Designing a nanobody against a GINS subunit domain-containing protein

The target is a GINS subunit domain-containing protein from Candidatus Woesearchaeota.

Target sequence: MTEDDIAKQMKGLIQKYSLPSFKDLDNEFEVGAVETPCSSLLSSVRNKMIERVGYFIKVLDDLLYRPDNSYANMHEVQGFSESERKSLFHLYKKLILLDRTSLELNLLLDEKQDADFIKRLFDVWQDVKPELLELVRKMKHVWENDETQDDTATYFT

Starting nanobody, numbered sequentially along the chain: QVQLQESGGGSVQPGGSLTLSCAASGYTDDIFIMGWFRQAPGKENEGVAAIGILLGSKTYADSVKGRFTISRDNAKDTVYLRMNSLKPEDTAIYYCASKELFPYRTREYDYWGQGTQVTVSS

This is the structural model for those sequences.
């Protein structure tokens, strides 16, 4: 199914439920990449949107609760203070609630509730995204300023 | 349940500087964003700057970029707006506002201060 096909099918639903435009949804969440919608297009769109949330849940889960999964996690977590990690837990909790709400909706199969969730997630994402960007920037900064790395010693030890 | 108190307003000449403060009190644990808005005489309220409380992300209106700086203290209960290179067009009542995230999120800010006057004139 092409992006143009999804955009056409979404037109009526966007009007019916006062959803964000297809362009805005696709720019933020790539909803035009939904591959094979089942009988419920809005459920497919919702699940596509929640994939983006799920990526950041995993980033936060690894950073906060599985730092020993990799050298990168162990190194990056040291770039955050205890206060910052507490703040990240609050963000993590909010994202988990979004994800679990979407899981609940997978069982309910209600088009109006899917529409209401899509609107809510889009609005909430506008507030959350700047903080997620700052998170990623801080993770990058840890690597940009690592003065302790000796490439020769690191390669052979 | 959140109270916001602005301070630091006043009168300055063009090109001058002022720093506004906004202290949050009450139940502040759920504040996600704090920001500054202003309303000039005869004009609509407009956003000036905002800061994310968790990690300090910052947003500015185009009209103040490069001149204004938003910041917060380490306790995250106080937000500052440092205003440099002030122009007569910056004359307004400046309001502090805060926004929570979930479950009752709207796009509007949830709590507002009383406002502090900033006047830029010769």
């Amino acid at each position: 199914m092409t992006e143009d096909d999804i955009a056409k099918q979404m037109k009526g639903l966007i009007q019916k439920y006062s959803l964000p435009s297809f362009k805005d949804l696709d720019n933020e969440f790539e909803v035009g990449a939904v591959e094979t919608p089942c009988s419920s297009l809005l459920s497919s769109v919702r699940n596509k949107m929640i994939e983006r949330v799920g990526y950041f849940i995993k980033v936060l889960d690894d950073l906060l609760y599985r730092p020993d999964n990799s050298y990168a996690n162990m190194h990056e977590v040291q770039g955050f203070s205890e206060s910052e990690r507490k703040s990240l837990f609050h963000l993590y909790k909010k994202l988990i609630l979004l994800d679990r709400t979407s899981l609940e909706l997978n069982l309910l199969l209600d088009e109006k509730q899917d529409a209401d969730f899509i609107k809510r997630l889009f609005d909430v994402w506008q507030d959350v995204k700047p903080e997620l960007l700052e998170l990623v920037r801080k993770m990058k900064h840890v690597w940009e300023n690592d003065e302790t790395q000796d490439d020769t010693a690191t390669y052979f030890t | 349940q959140v109270q916001l108190q602005e301070s630091g307003g006043g009168s300055v000449q063009p090109g001058g500087s002022l720093t506004l403060s906004c202290a949050a009190s009450g139940y502040t644990d759920d504040i996600f964003i704090m920001g500054w808005f202003r309303q000039a005489p005869g004009k609509e309220n407009e956003g000036v700057a905002a800061i994310g409380i968790l990690l300090g992300s910052k947003t500015y209106a185009d009209s103040v970029k490069g001149r204004f700086t938003i910041s917060r203290d380490n306790a995250k209960d106080t937000v500052y707006l440092r205003m440099n290179s002030l122009k007569p067009e910056d004359t307004a009542i400046y309001y502090c506002a805060s926004k929570e995230l979930f479950p009752y999120r709207t796009r509007e800010y949830d709590y507002w201060g009383q406002g502090t006057q900033v006047t830029v004139s010769s």

Every structure and binding outcome here is a computed prediction, and none has been measured in an experiment.

After L54T in CDR2, how well does the nanobody bind? Probably better than before, according to the prediction. The binder's L54 rests against target S87 and L91, with a backbone hydrogen bond to E131. Threonine keeps all of this, adds packing with target L88 and E131, and offers E131 a hydrogen bond from its hydroxyl. Next door, binder L55 gains contact with target F80 and E84, so the smaller, polar residue seems to help the loop settle. This variant becomes the current lead.

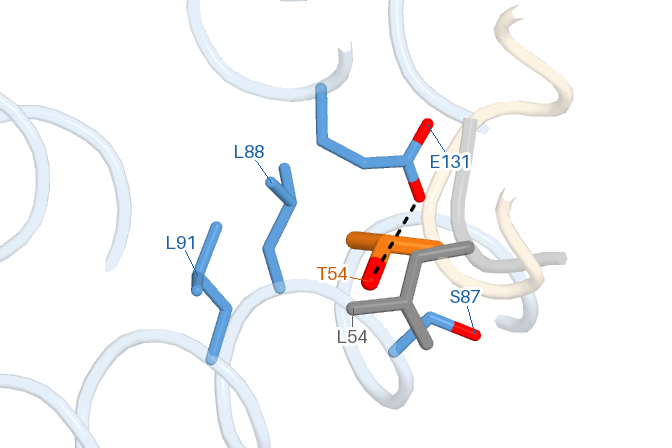
L54T beside target S87, L88, L91 and E131, with the old side chain gray, the new one orange and target residues blue. In every panel, a dashed line is a polar contact in that particular model; the discussion ignores those that don't recur across predictions.

Does L55Y weaken or strengthen the binder's grip? It is predicted to weaken it greatly. In the current lead, L55 lies among target F80, E84, L88, E134 and L135, and its backbone bonds to E131. The variant cannot be placed reliably on the target, so there are no new contacts to read. Perhaps a rigid ring with a polar tip fits poorly in this partly hydrophobic patch.

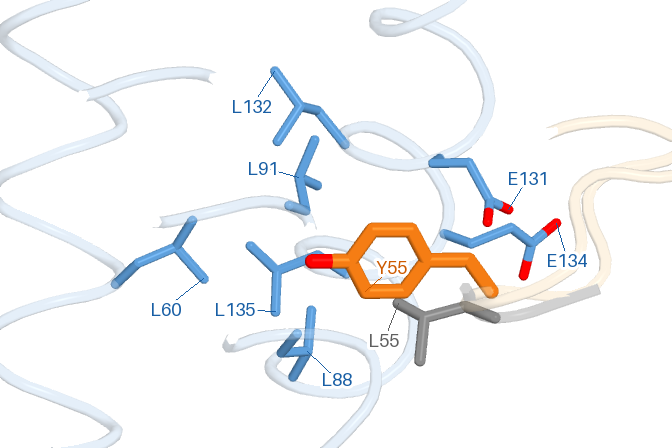
L55Y laid onto the earlier design's pose, near target L88, L91, E131, E134 and L135.

What would you expect L55G to do to complex formation? The complex is predicted to be strongly disfavored. Glycine removes the side chain that meets target F80, L88 and L135, and again no dependable pose emerges. Taken with the tyrosine result, this suggests that the site needs filling by a nonpolar group of suitable shape. The current lead keeps its leucine.

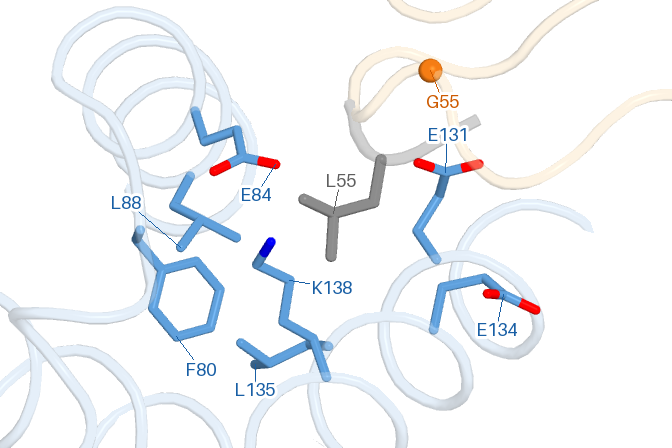
L55G with target F80, E84, L88, E131, E134, L135 and K138.

With D30H and F32W together in CDR1, how well does the nanobody bind? Much less well, the prediction says. Binder D30 only grazes target K94, while F32 sits against target L91, D127, V128 and E131. The new arrangement is too uncertain to interpret. Tryptophan may be too bulky, and histidine gives up a negative charge near a lysine, but we cannot separate these effects. Neither mutation is kept.

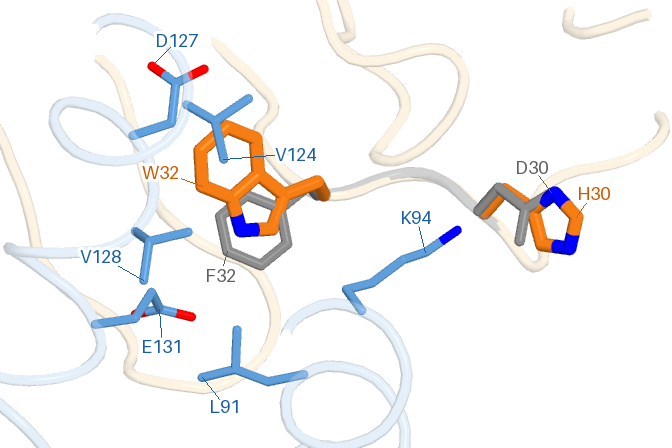
D30H and F32W laid onto the earlier design's pose, near target L91, K94, D127, V128 and E131.

Do I53L and T106L loosen or tighten the hold on the target? They are predicted to tighten it. Binder position 53 only brushes target S87 and E131 with either side chain. In CDR3, T106 has no steady contact, whereas leucine lies against target R120 and D123, plausibly using the carbon portions of those charged side chains. That points toward position 106, though the mutations come as a pair. Both enter the current lead.

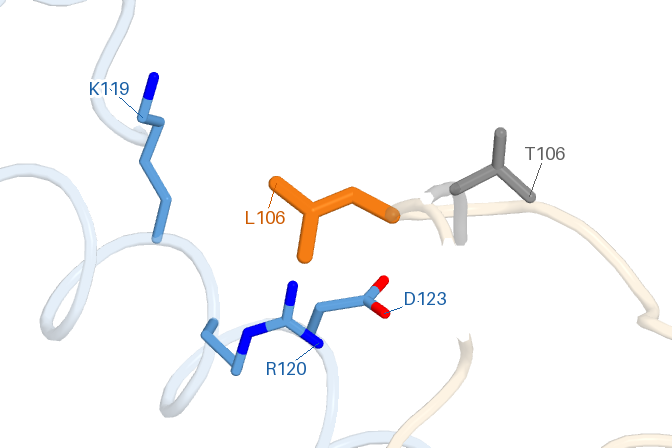
T106L with target K119, R120 and D123.

How should L53N with T54K affect complex formation? It is predicted to be heavily disfavored. Binder L53 is marginal to the interface, but T54 fits against target S87, L88, L91 and E131. You might expect lysine to pair with that glutamate, yet no trustworthy pose results. A long, charged chain may be hard to accommodate beside the target's leucines, and asparagine may also disturb the loop.

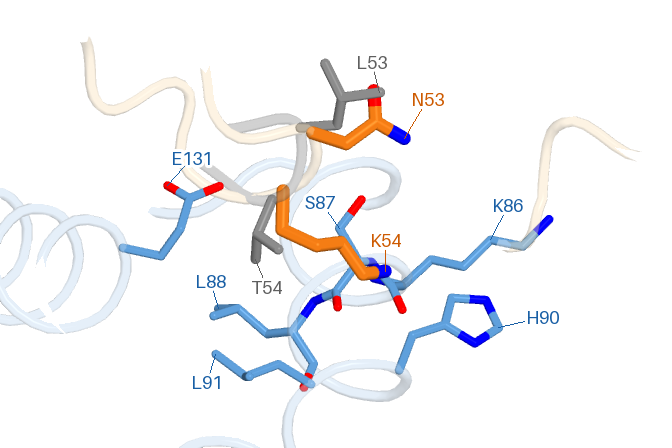
L53N and T54K laid onto the earlier design's pose, near target S87, L88, L91 and E131.

After F102G in CDR3, how good is the binding? It is predicted to be poorer than before. The binder's F102 ring covers target K94, L98 and V124, while glycine scarcely reaches V124. Binder L101 gains a backbone hydrogen bond to target K94, but this apparently does not repay the lost hydrophobic packing. Phenylalanine stays.

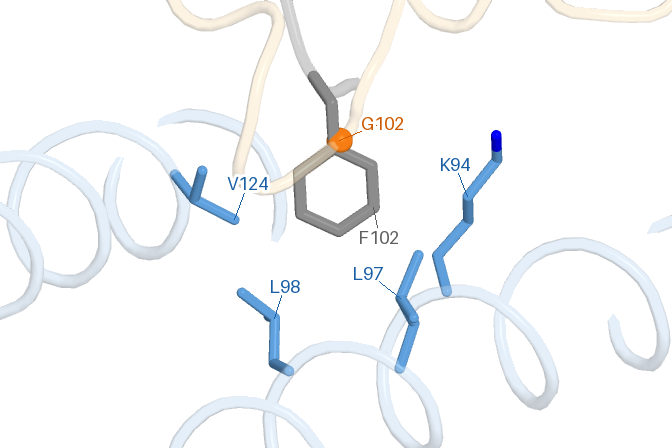
F102G with target K94, L97, L98 and V124.

Is the grip weaker or stronger with S57N? Far weaker, in the prediction. Binder S57 nestles against target P130 and E131, hydrogen bonding to the glutamate through both backbone and side chain. Asparagine retains only the P130 contact. A salt bridge appears between binder D30 and target K94 without rescuing the variant. Polarity alone seems insufficient here, and serine's short reach probably puts its hydroxyl just where E131 can use it.

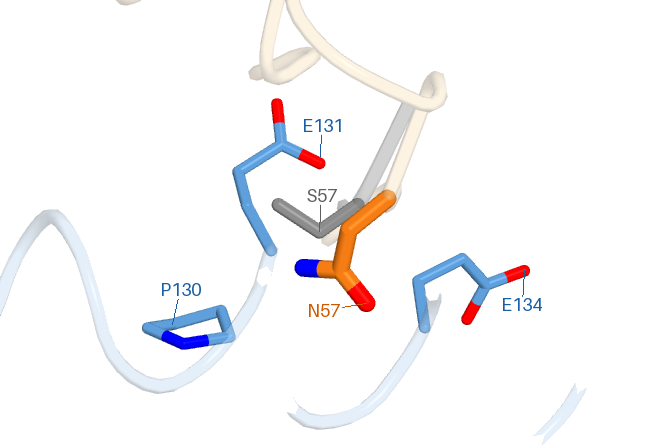
S57N with target P130, E131 and E134.

What happens to complex formation with L55N, Y104E and L106W? It is predicted to become far less favorable. Binder L55 occupies the patch around target F80, L88 and L135, Y104 has no steady partner, and L106 meets target R120 and D123. The variant has no reliable placement. A polar amide at 55 is a reasonable suspect, given that position's earlier sensitivity, but any of the three mutations could contribute.

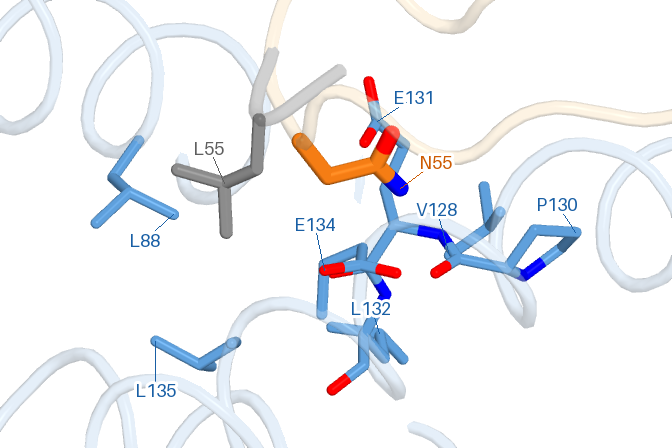
L55N laid onto the earlier design's pose, near target L88, E131, E134 and L135.

How well does a variant carrying S57L, F102R and L106T bind? It is expected to bind much less well than the current lead. Its pose is unresolved, so we can reason only from the old contacts. Leucine at 57 has no hydroxyl for target E131, arginine at 102 brings positive charge toward target K94, and threonine at 106 restores a residue that previously made no steady contact. Each is a plausible cost.

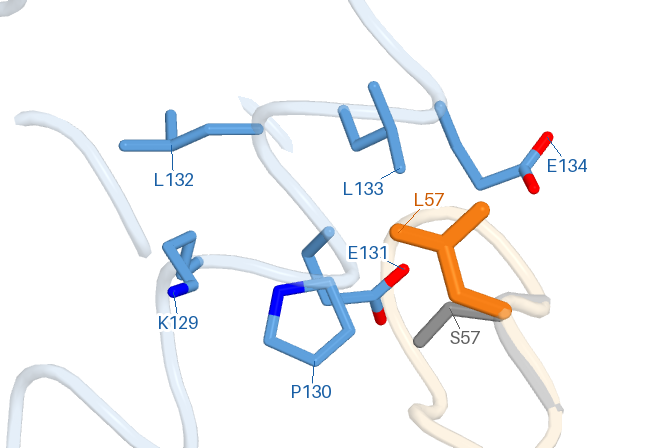
S57L laid onto the earlier design's pose, near target P130, E131 and E134.

Would L53R, T54L and L106S strengthen or weaken the grip? They are predicted to weaken it sharply. Binder R53 only skims target E131. Leucine at 54 loses threonine's contact with target L88, and serine at 106 leaves R120 and hardly reaches D123. Elsewhere, binder F32 loses target L91 and binder L55 loses F80. This looks partly like the first variant's gain in reverse, although the blame cannot be divided.

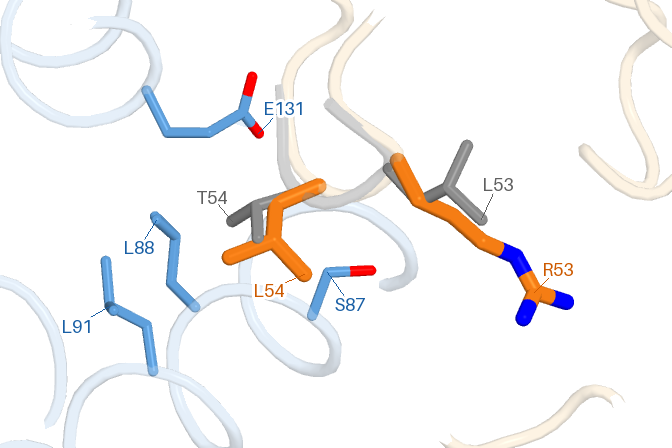
L53R and T54L with target S87, L88, L91 and E131.

Can you predict the effect of F32Y and K99R on complex formation? The computed complex is strongly disfavored. Tyrosine at 32 keeps target L91, D127 and V128 but loses E131. Binder K99 forms a salt bridge with target D127, and arginine bridges to D123 as well, while binder L101 loses its packing against target V128. An added salt bridge is thus no guarantee of improvement, perhaps because the larger residues disturb the fit nearby.

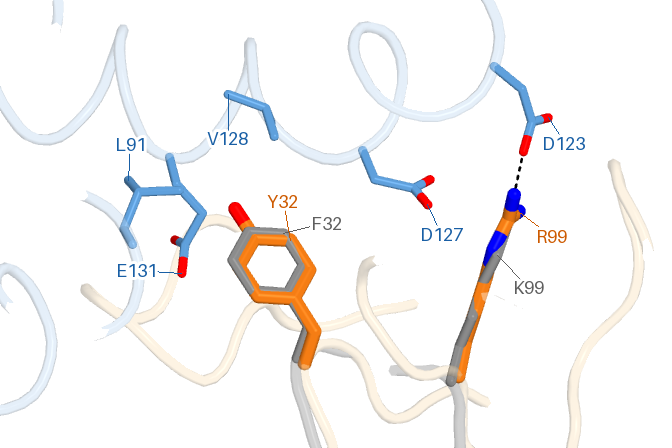
F32Y and K99R with target L91, D123, D127, V128 and E131.

After L53Y, L101T and F102I, how does the nanobody bind? Far less well, by prediction. In the current lead, L101 lies on target K94, V124 and V128, and F102 on K94, L98 and V124. No credible pose is found for the variant. Threonine and isoleucine both branch close to the backbone and may cover this surface poorly, though a bulky tyrosine at the peripheral position 53 could also matter.

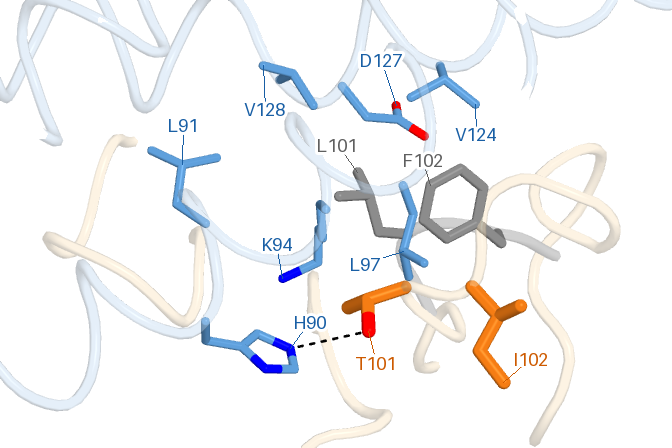
L101T and F102I with target L91, K94, L97, V124 and V128.

Do L55M, Y104R and L106P weaken or strengthen the grip? They are predicted to strengthen it. Methionine at 55 keeps target F80, L88, E134 and L135 and the backbone bond to E131, gives up E84, and adds packing with E131 and K138. Its flexible, nonpolar chain may follow this surface more closely. Binder position 104 has no steady contact before or after. Proline at 106 loses leucine's packing and only grazes target D123, but neighboring binder R107 now lies against D123 and forms a salt bridge, possibly because proline reshapes the loop. No single mutation can claim the gain, and all three join the current lead.

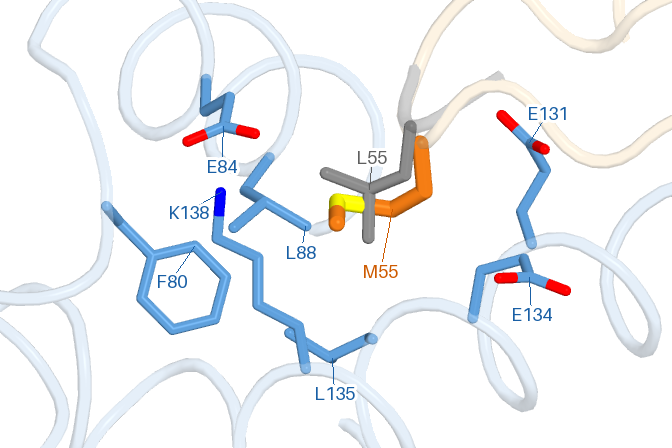
L55M with target F80, E84, L88, E131, E134, L135 and K138.

What do F32E, S57L and F102L mean for complex formation? It is predicted to be greatly disfavored. With no reliable pose, the cause remains an inference. Glutamate replaces the binder's F32 ring beside target D127 and E131, inviting charge repulsion, and leucine at 57 again removes the hydroxyl that bonds to E131. The effect of changing F102, over target K94, L98 and V124, is hidden among these.

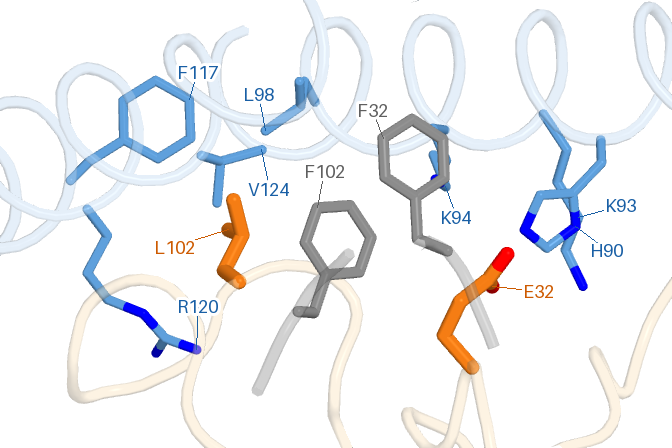
F32E and F102L with target K94, L98, R120 and V124.

With I33S, F102L and R107T, how well does the binder hold on? Probably less well, the prediction suggests. Binder I33 rests on target D127 and R107 pairs with D123, and neither replacement keeps a steady contact. Leucine at 102 still reaches target K94, L98 and V124, and binder K99 gains packing with D127. The losses at 33 and 107 are therefore the likelier explanation, though this does not prove leucine harmless.

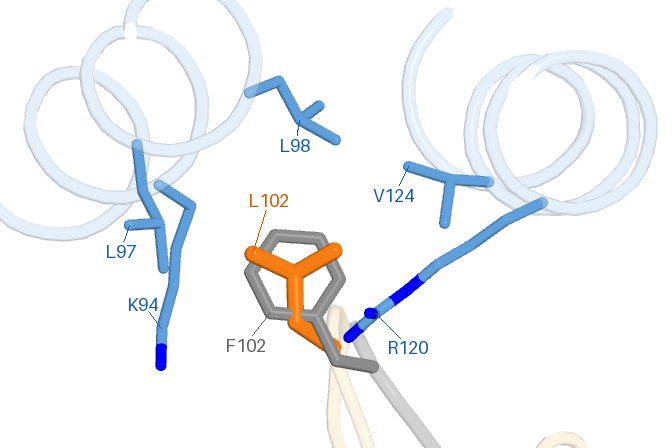
F102L with target K94, L97, L98, R120 and V124.

Does L53I on its own tighten or loosen the grip? Neither, as predicted binding is essentially unchanged. Both side chains make only glancing contact with target S87 and E131. This reversal suggests that the earlier gain from I53L with T106L came mainly from position 106, although the surrounding sequence has since changed. The current lead retains L53.

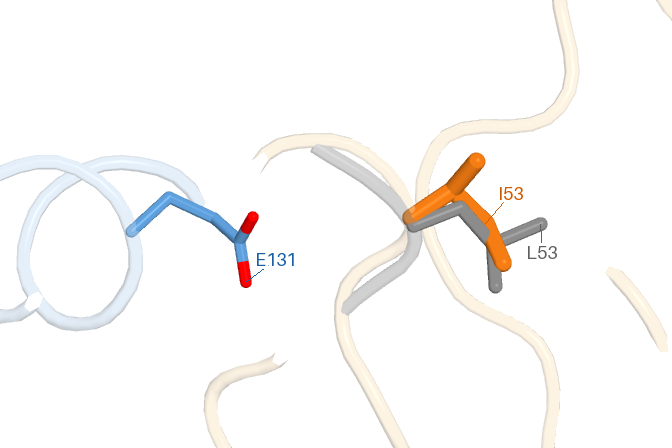
L53I with target E131.

The best design overall is the one produced by L55M, Y104R and L106P. Relative to the start it carries I53L, L54T, L55M, Y104R and T106P. It is predicted to bind far better than the starting nanobody, with moderate confidence in the modelled interface.

Final sequence: QVQLQESGGGSVQPGGSLTLSCAASGYTDDIFIMGWFRQAPGKENEGVAAIGLTMGSKTYADSVKGRFTISRDNAKDTVYLRMNSLKPEDTAIYYCASKELFPRRPREYDYWGQGTQVTVSS

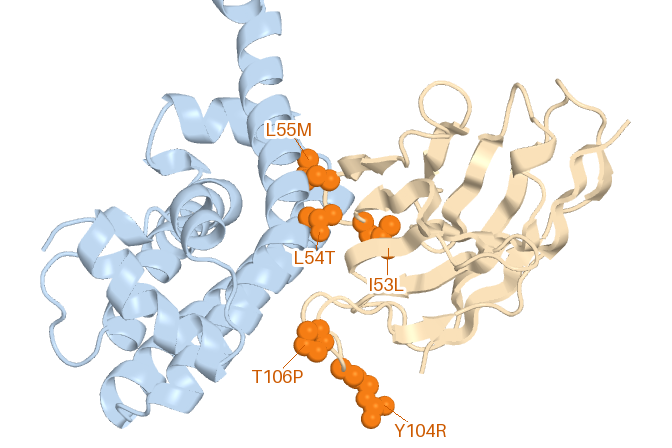
The whole final complex, with the target pale blue, the binder pale orange and the side chains that differ from the start as orange spheres.

So what does this target want from a binder? The predictions favor a CDR2 loop gathered around target E131, with backbone hydrogen bonds from binder positions 54 through 57. Small hydroxyl-bearing residues suit this loop, with threonine preferred to leucine at 54 and serine to asparagine at 57. At 55 they favor a flexible nonpolar side chain against target F80, L88 and L135, either leucine or, as in the best design, methionine.

Beyond that loop, the favored designs keep hydrophobic packing from binder F32 near target L91 and V128, from I33 on target D127, and from L101 and F102 around target K94 and V124. Complementary charges complete the modelled interface, with binder D30 meeting target K94, K99 meeting D127, and R107 meeting D123, while framework K76 hydrogen bonds to target S83. Of these binder positions, only 102 is tested alone. Positions 53 and 104 make little or no direct contact, and 106 may serve either by packing or by positioning R107.

The predictions argue against glycine or tyrosine at binder position 55, asparagine at 57 and glycine at 102. More tentatively, since the evidence comes from combined mutations, they discourage lysine at 54, larger or acidic replacements for F32, and trading away close packing for an extra salt bridge.